User: The target is periplasmic beta-glucosidase: MSYTQFKFGNLRLEKSRIKTGGTTRVKVDVTNKGTRAGDEIVQLYIRDKVSSVTRPVKELKGFKRVSLKPKETKTVILDIGKEQLAFHNIDYKYVVEPGEFDIMVGNSSRDEDLLKTTLTVN

The starting minibinder is: MEERYKIRLGNVELLLSRSEVEFLEKLKDDITFKVEKDDNGVIYIFYSKKTGRILLMLAIERNRAFLIINNRDGSYEIDISDIDFRILR

A model of the two together, with the target as the first chain:
Amino acid sequence: MSYTQFKFGNLRLEKSRIKTGGTTRVKVDVTNKGTRAGDEIVQLYIRDKVSSVTRPVKELKGFKRVSLKPKETKTVILDIGKEQLAFHNIDYKYVVEPGEFDIMVGNSSRDEDLLKTTLTVN
Amino acid sequence: MEERYKIRLGNVELLLSRSEVEFLEKLKDDITFKVEKDDNGVIYIFYSKKTGRILLMLAIERNRAFLIINNRDGSYEIDISDIDFRILR
């Protein structure tokens, strides 16, 4: 198999603190380290670190495909708002709770393949 | 070795475990999907009509195919480089 290698770096939030009705964006730099052009699917996972339900789990909340020439780096941007942060709470209402959220970005669902930063919702 | 069960979501047929099919069948009337295509491949996103929650992502690229499922235990990935799915029509 002759696929190229991608490296993710510089994971960051435009705003690391927002209110429950707020929005932010997460940015990640993706570099094609190889000698061949290729595509990567950049995946956004979010975990509410303290949930009002059973236990916190990470869920895929967004994605974006990026095409990169050899040695090219692009910054990929994914939106984070109510659709990404809300869940059905114990009362079955669809809400964004205040708290800390792990924002994880990479090319697989496995923890070892994900960069992580923290979003605080007040 | 493990028994697989069919489920149809839109124009996609998947062979999954019993628990995966049971989870999705309970939501089937609330599931819709969208497709993102370009020259390099296609991505099917299956989501809840009521909430917008992503339930599955099926990615079919030139060199790989994979499925990510969001169930009650979080996201996990299934490598489906083989014949565990069909695009119908």

Where do they meet?

Expert: The binder's strands cover a hydrophobic patch formed by target Ile41, Tyr45, Leu60 and Phe63, bordered by target Asp39, Glu40, Glu59, Arg65 and the Asn107 to Arg110 loop. None of these binders has been made or assayed, so all structures and outcomes are predictions.

User: Would the M57L candidate outcompete the starting binder?

Expert: Plausibly not; they are predicted to be evenly matched. Leucine, like methionine, rests against target Leu60 and Phe63, so either hydrophobic side chain seems adequate. The start remains the current lead.

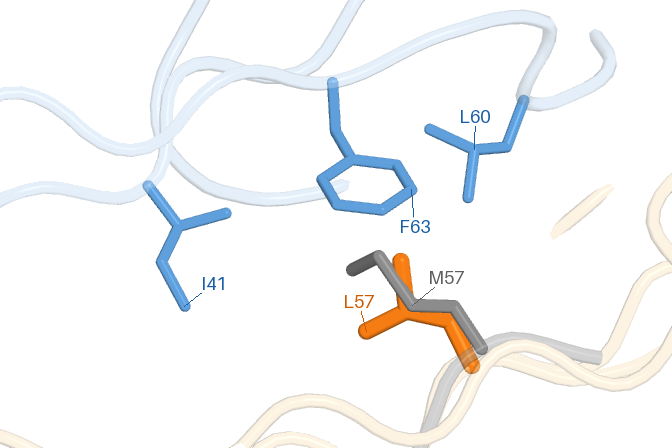
M57L beside target Ile41, Leu60 and Phe63, with the old side chain gray, the new orange and target residues blue. The close-ups each come from a single predicted structure, whose polar contacts are dashed; some don't hold up in repeat predictions, and the text doesn't count them.

User: Any binding penalty from G41S, M57L, S75A and E77Q?

Expert: None; they bring a predicted bonus and are kept. Binder Ser41 gains a hydrogen bond to target Arg65, and binder Gln77 bonds to target Ser109, which glutamate only grazed. Binder Ala75 gives up serine's bond to target Leu60 but retains backbone pairing with target Lys58. The new bonds may outweigh that loss, though no mutation can be credited alone.

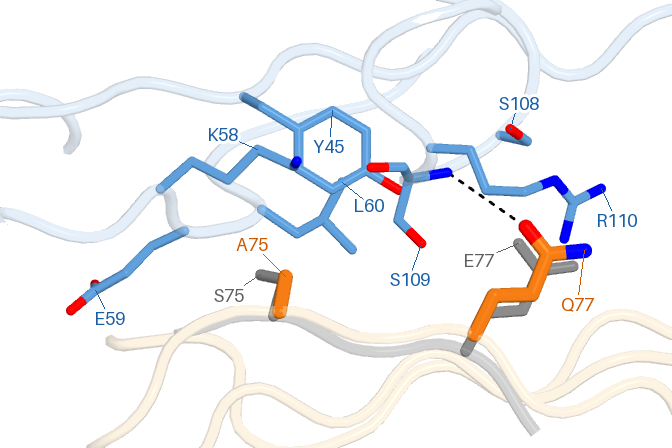
S75A and E77Q near target Tyr45, Lys58, Leu60 and Ser109.

User: Where does a candidate with R53K, I54S and L57M land relative to the current lead?

Expert: Far below it in predicted binding, with no reliable bound arrangement. In the current lead, binder Arg53 pairs with target Glu59, while binder Ile54 and Leu57 cover target Leu60. Lysine preserves the charge and methionine was tolerated earlier, so the small, polar serine is the likeliest suspect.

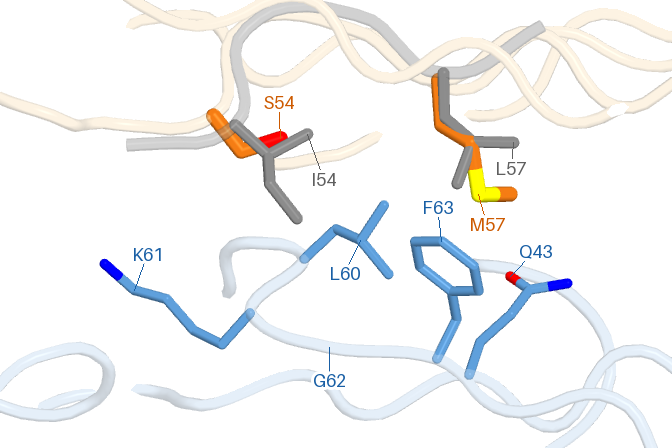
L57M and I54S near target Leu60, Lys61 and Phe63.

User: Suppose someone swaps in R53Q. Is that an upgrade?

Expert: No, the prediction is more of a wash. Glutamine loses the salt bridge to target Glu59, suggesting that this pairing adds little. The current lead stands.

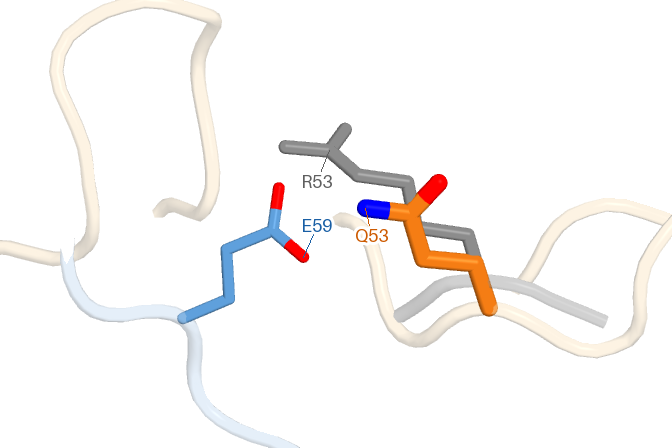
R53Q beside target Glu59.

User: How would you characterise the impact of R64K on the bound state?

Expert: The modelled bound state is stabilised, and the mutation is kept. Arginine only skims target Glu40 and Asn107, and lysine has no lasting contact here. Binder Ser41 gains a hydrogen bond to target Asp39, but the local contacts don't explain the improvement.

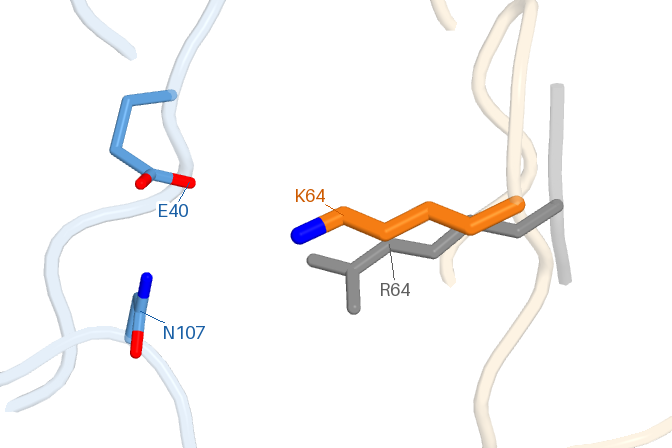
R64K near target Glu40 and Asn107.

User: Hypothetically, would E61L, I68V and I78L make binding worse or better?

Expert: Better, by prediction, making this the current lead. Binder Leu61 settles against target Ile41, replacing an acid that was probably ill suited beside target Asp39. Binder Val68 keeps target Leu60 and trades target Gln43 for Tyr45, while binder Leu78 stays off the interface. Improved hydrophobic coverage may explain the joint gain.

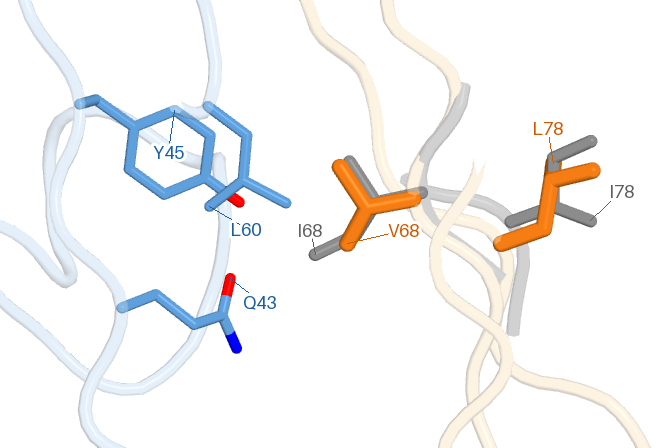
I68V and I78L with target Gln43, Tyr45 and Leu60.

User: Would a candidate with Y5F, I45V and L55I outcompete the current lead?

Expert: Yes, it is predicted to, and all three carry forward. Binder Val45 meets target Phe63 as isoleucine did, and the other two positions make no stable contact. Binder Ile54 regains target Leu60, perhaps through subtle repacking, but the cause is unclear.

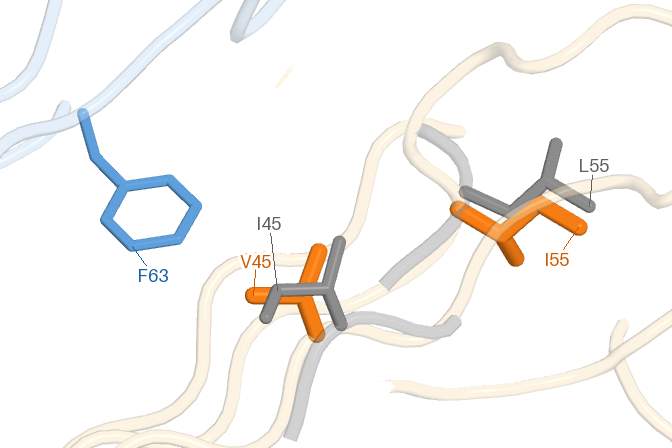
I45V and L55I with target Phe63.

User: Any binding penalty from A59Q, R72E, Q77R and D79N?

Expert: Yes, a large predicted penalty, so they are dropped. Binder Gln59 gains packing against target Ile41, and position 72 still only brushes target Val57. However, binder Arg77 loses a hydrogen bond to target Ser109, and removing binder Asp79 breaks a salt bridge with target Arg110. A more positive strand probably suits that arginine-bearing loop poorly.

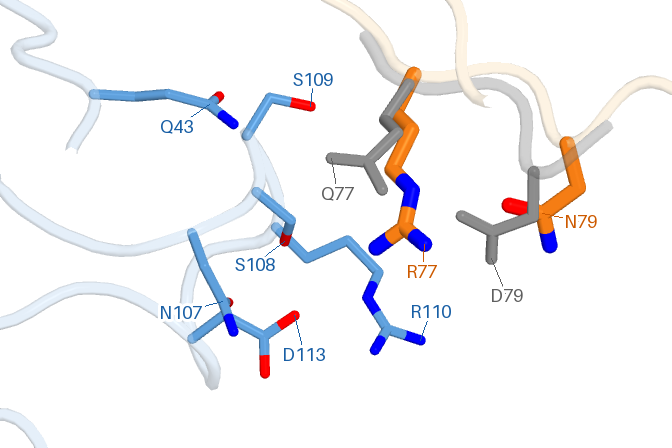
Q77R and D79N near target Ser108, Ser109 and Arg110.

User: Where do D39E, Y44I and D73E put the binder relative to the current lead?

Expert: Far below it, as computed. Binder positions 39 and 44 lack stable target contacts before and after, and position 73 stays marginal, near target Val57. The contacts don't explain the drop; binder Tyr44 might support the fold.

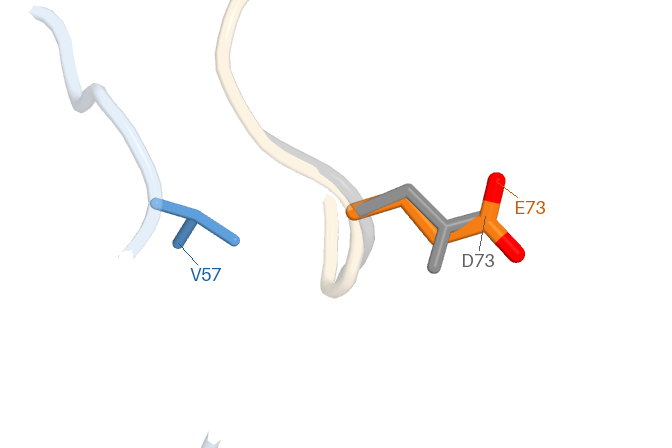
D73E beside target Val57.

User: Suppose someone swaps in Y47S, S48D and D73E. An upgrade?

Expert: No, a steep predicted downgrade. Binder Glu73 again just grazes target Val57, and neither version of positions 47 and 48 engages the target. Losing an aromatic ring and adding a charge could disturb that binder strand.

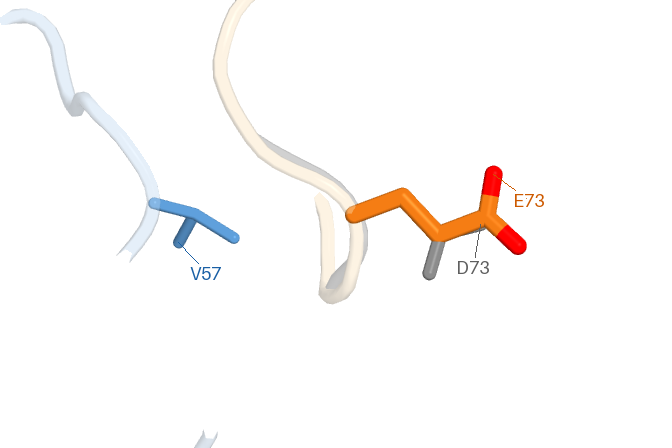
D73E with target Val57.

User: What does N63D do to the bound state?

Expert: The modelled bound state is about as stable, so the current lead stays. Asparagine has no lasting partner, and aspartate scarcely reaches target Arg36, apparently too little for a useful charge pair.

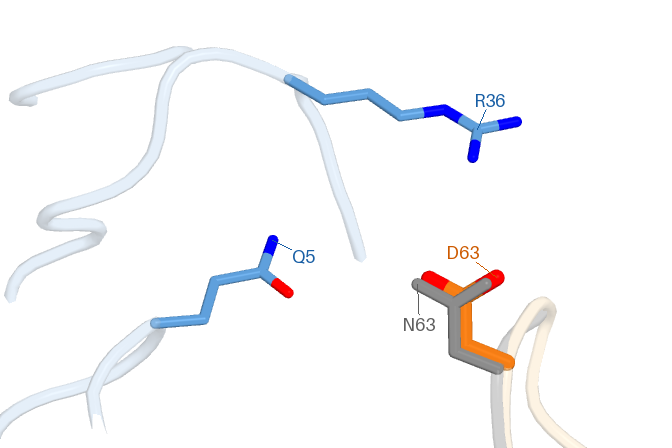
N63D near target Gln5 and Arg36.

User: Would I43Y, F66S and Q77N make binding worse or better?

Expert: Far worse, by prediction. Binder Tyr43 retains contact with target Ile41, Phe63 and Arg65, and binder Asn77 adds a hydrogen bond to target Ser109. But binder Ser66 loses the ring's packing against target Ile41 and Gln43. That gap may be responsible, as may tyrosine's extra bulk.

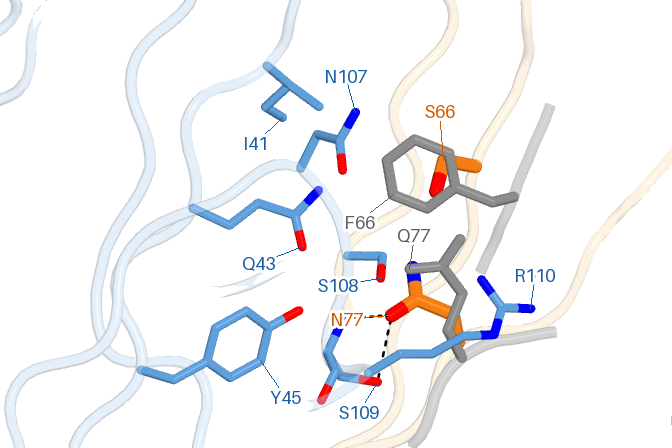
Q77N and F66S near target Ile41, Gln43 and Ser109.

User: Would a candidate with K6P, R62K and N71T outcompete the current lead?

Expert: Plausibly not; they look evenly matched in the predictions, and nothing is kept. None of these positions holds onto the target before or after mutation.

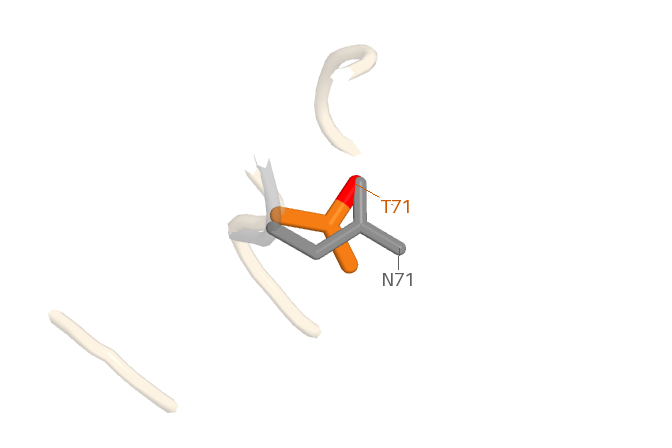
N71T, with no target residue close enough to draw.

User: Any binding penalty from K26R, E36Q, S48G and R53A?

Expert: None is predicted, and no bonus either, so the current lead holds. Binder Gln36 preserves glutamate's packing against target Phe63 and backbone bond to target Arg65, neither of which needs a charge. Binder Ala53 abandons the bridge to target Glu59 but also removes a positive charge near target Lys61, possibly a fair trade. The other positions stay out of contact.

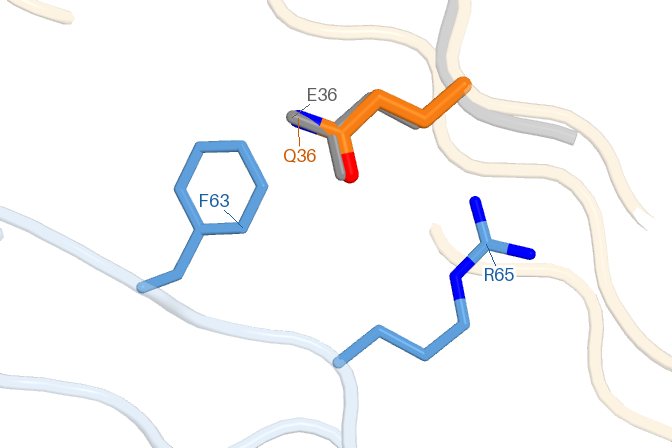
E36Q beside target Phe63 and Arg65.

User: Where does a candidate with E36Y, D38E, I43D and D73F land?

Expert: Far below the current lead in predicted binding. Binder Asp43 gains a salt bridge to target Arg65 but forfeits isoleucine's packing against target Ile41, Phe63 and Arg65. Putting a charge against that greasy surface is probably costly. Binder Tyr36 also loses its backbone bond to target Arg65, while binder Glu38 keeps its salt bridge and Phe73 remains peripheral.

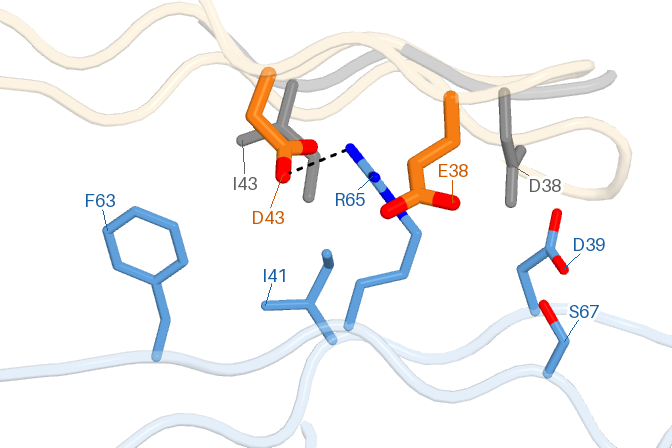
I43D and D38E near target Ile41, Phe63 and Arg65.

User: Would swapping in N40R, G74L and Y76S be an upgrade?

Expert: No, a severe predicted downgrade, with no dependable placement on the target. The original residues only brush target Asp39, Val57, Lys58 and Ser109, so contacts explain little. The binder's loop may need glycine's flexibility, or its strand the tyrosine.

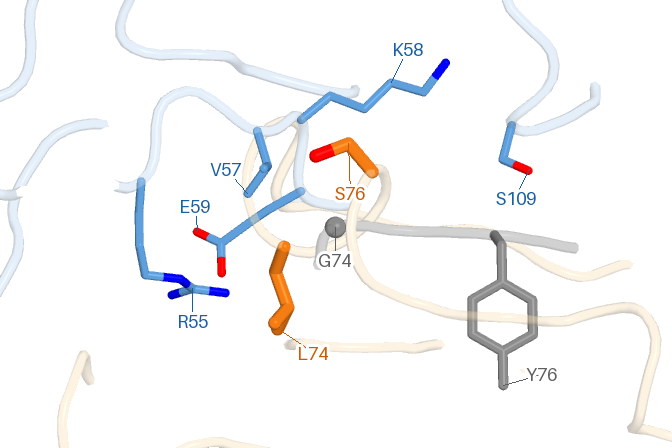
G74L and Y76S laid onto the current lead's pose, near target Val57, Lys58 and Ser109.

User: How do L61E, V68I and Q77E affect the bound state?

Expert: The modelled bound state is destabilised, so these reversions are dropped. Binder Glu61 largely lets go of target Ile41, binder Ile68 trades target Tyr45 for Gln43, and binder Glu77 loses a hydrogen bond to target Ser109. Salt bridges to target Glu40 and Arg110 also disappear. Together, these suggest that uncharged side chains suit binder positions 61 and 77.

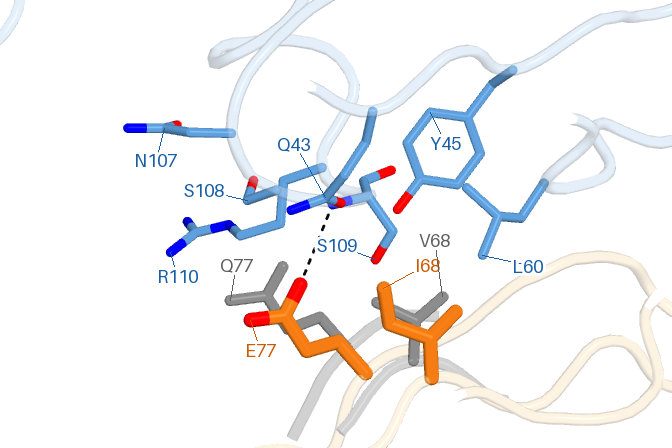
Q77E and V68I near target Gln43, Tyr45, Leu60 and Ser109.

User: Hypothetically, would S17P, R72P and D73E make binding worse or better?

Expert: Neither, by prediction, and the current lead stays. Binder position 17 remains off the interface, while 72 and 73 still skim target Val57. Since D73E is tolerated here, its companion mutations probably caused the earlier drops.

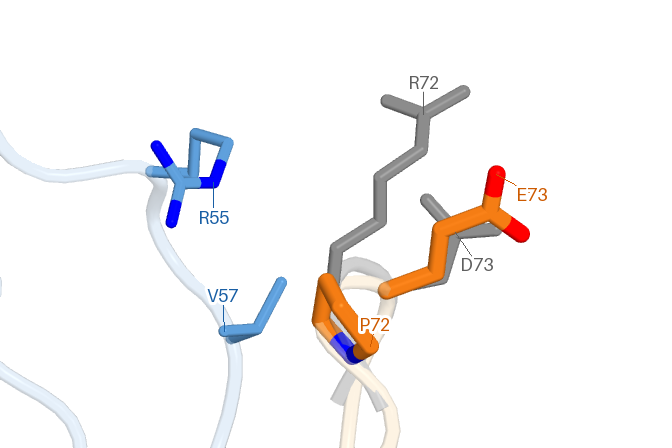
D73E and R72P near target Arg55 and Val57.

User: Which candidate is best overall?

Expert: The one combining Y5F, G41S, I45V, L55I, M57L, E61L, R64K, I68V, S75A, E77Q and I78L. It is predicted to bind far better than the start, with a confidently modelled interface.

Its sequence is: MEERFKIRLGNVELLLSRSEVEFLEKLKDDITFKVEKDDNSVIYVFYSKKTGRIILLLAILRNKAFLVINNRDGAYQLDISDIDFRILR

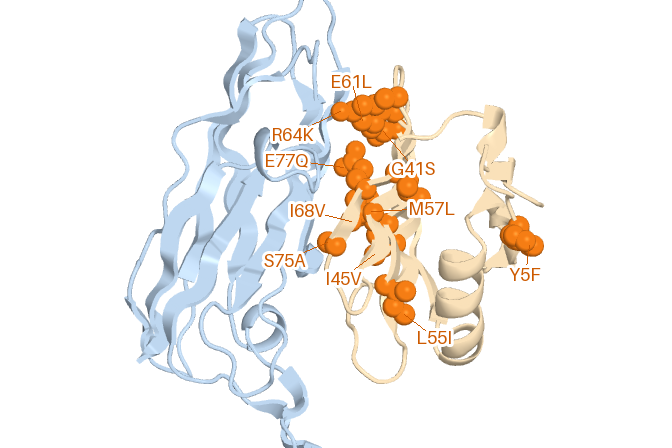
The final complex, target pale blue and binder pale orange, with side chains that differ from the start as orange spheres.

User: What does this target want from a binder?

Expert: The predictions favor a hydrophobic centre, with binder Ile43, Leu61 and Phe66 over target Ile41, binder Val45 and Leu57 over target Phe63, and binder Ile54 and Val68 over target Leu60.

Around it, they favor polar partners: binder Asp38 and Ser41 for target Arg65, binder Asn70 and Ala75 for the backbone of target Leu60 and Lys58, and a neutral binder Gln77 for target Ser109. Binder Lys64 and Asp79 supply opposite charges for target Glu40 and Arg110, whereas the charges at binder positions 36 and 53 appear dispensable.

They disfavor candidates that put acids or small polar residues in the centre, make the strand facing target Arg110 more positive, or replace binder Tyr44, Tyr47, Gly74 or Tyr76. Those warnings come from combined mutations, so each position's share remains uncertain.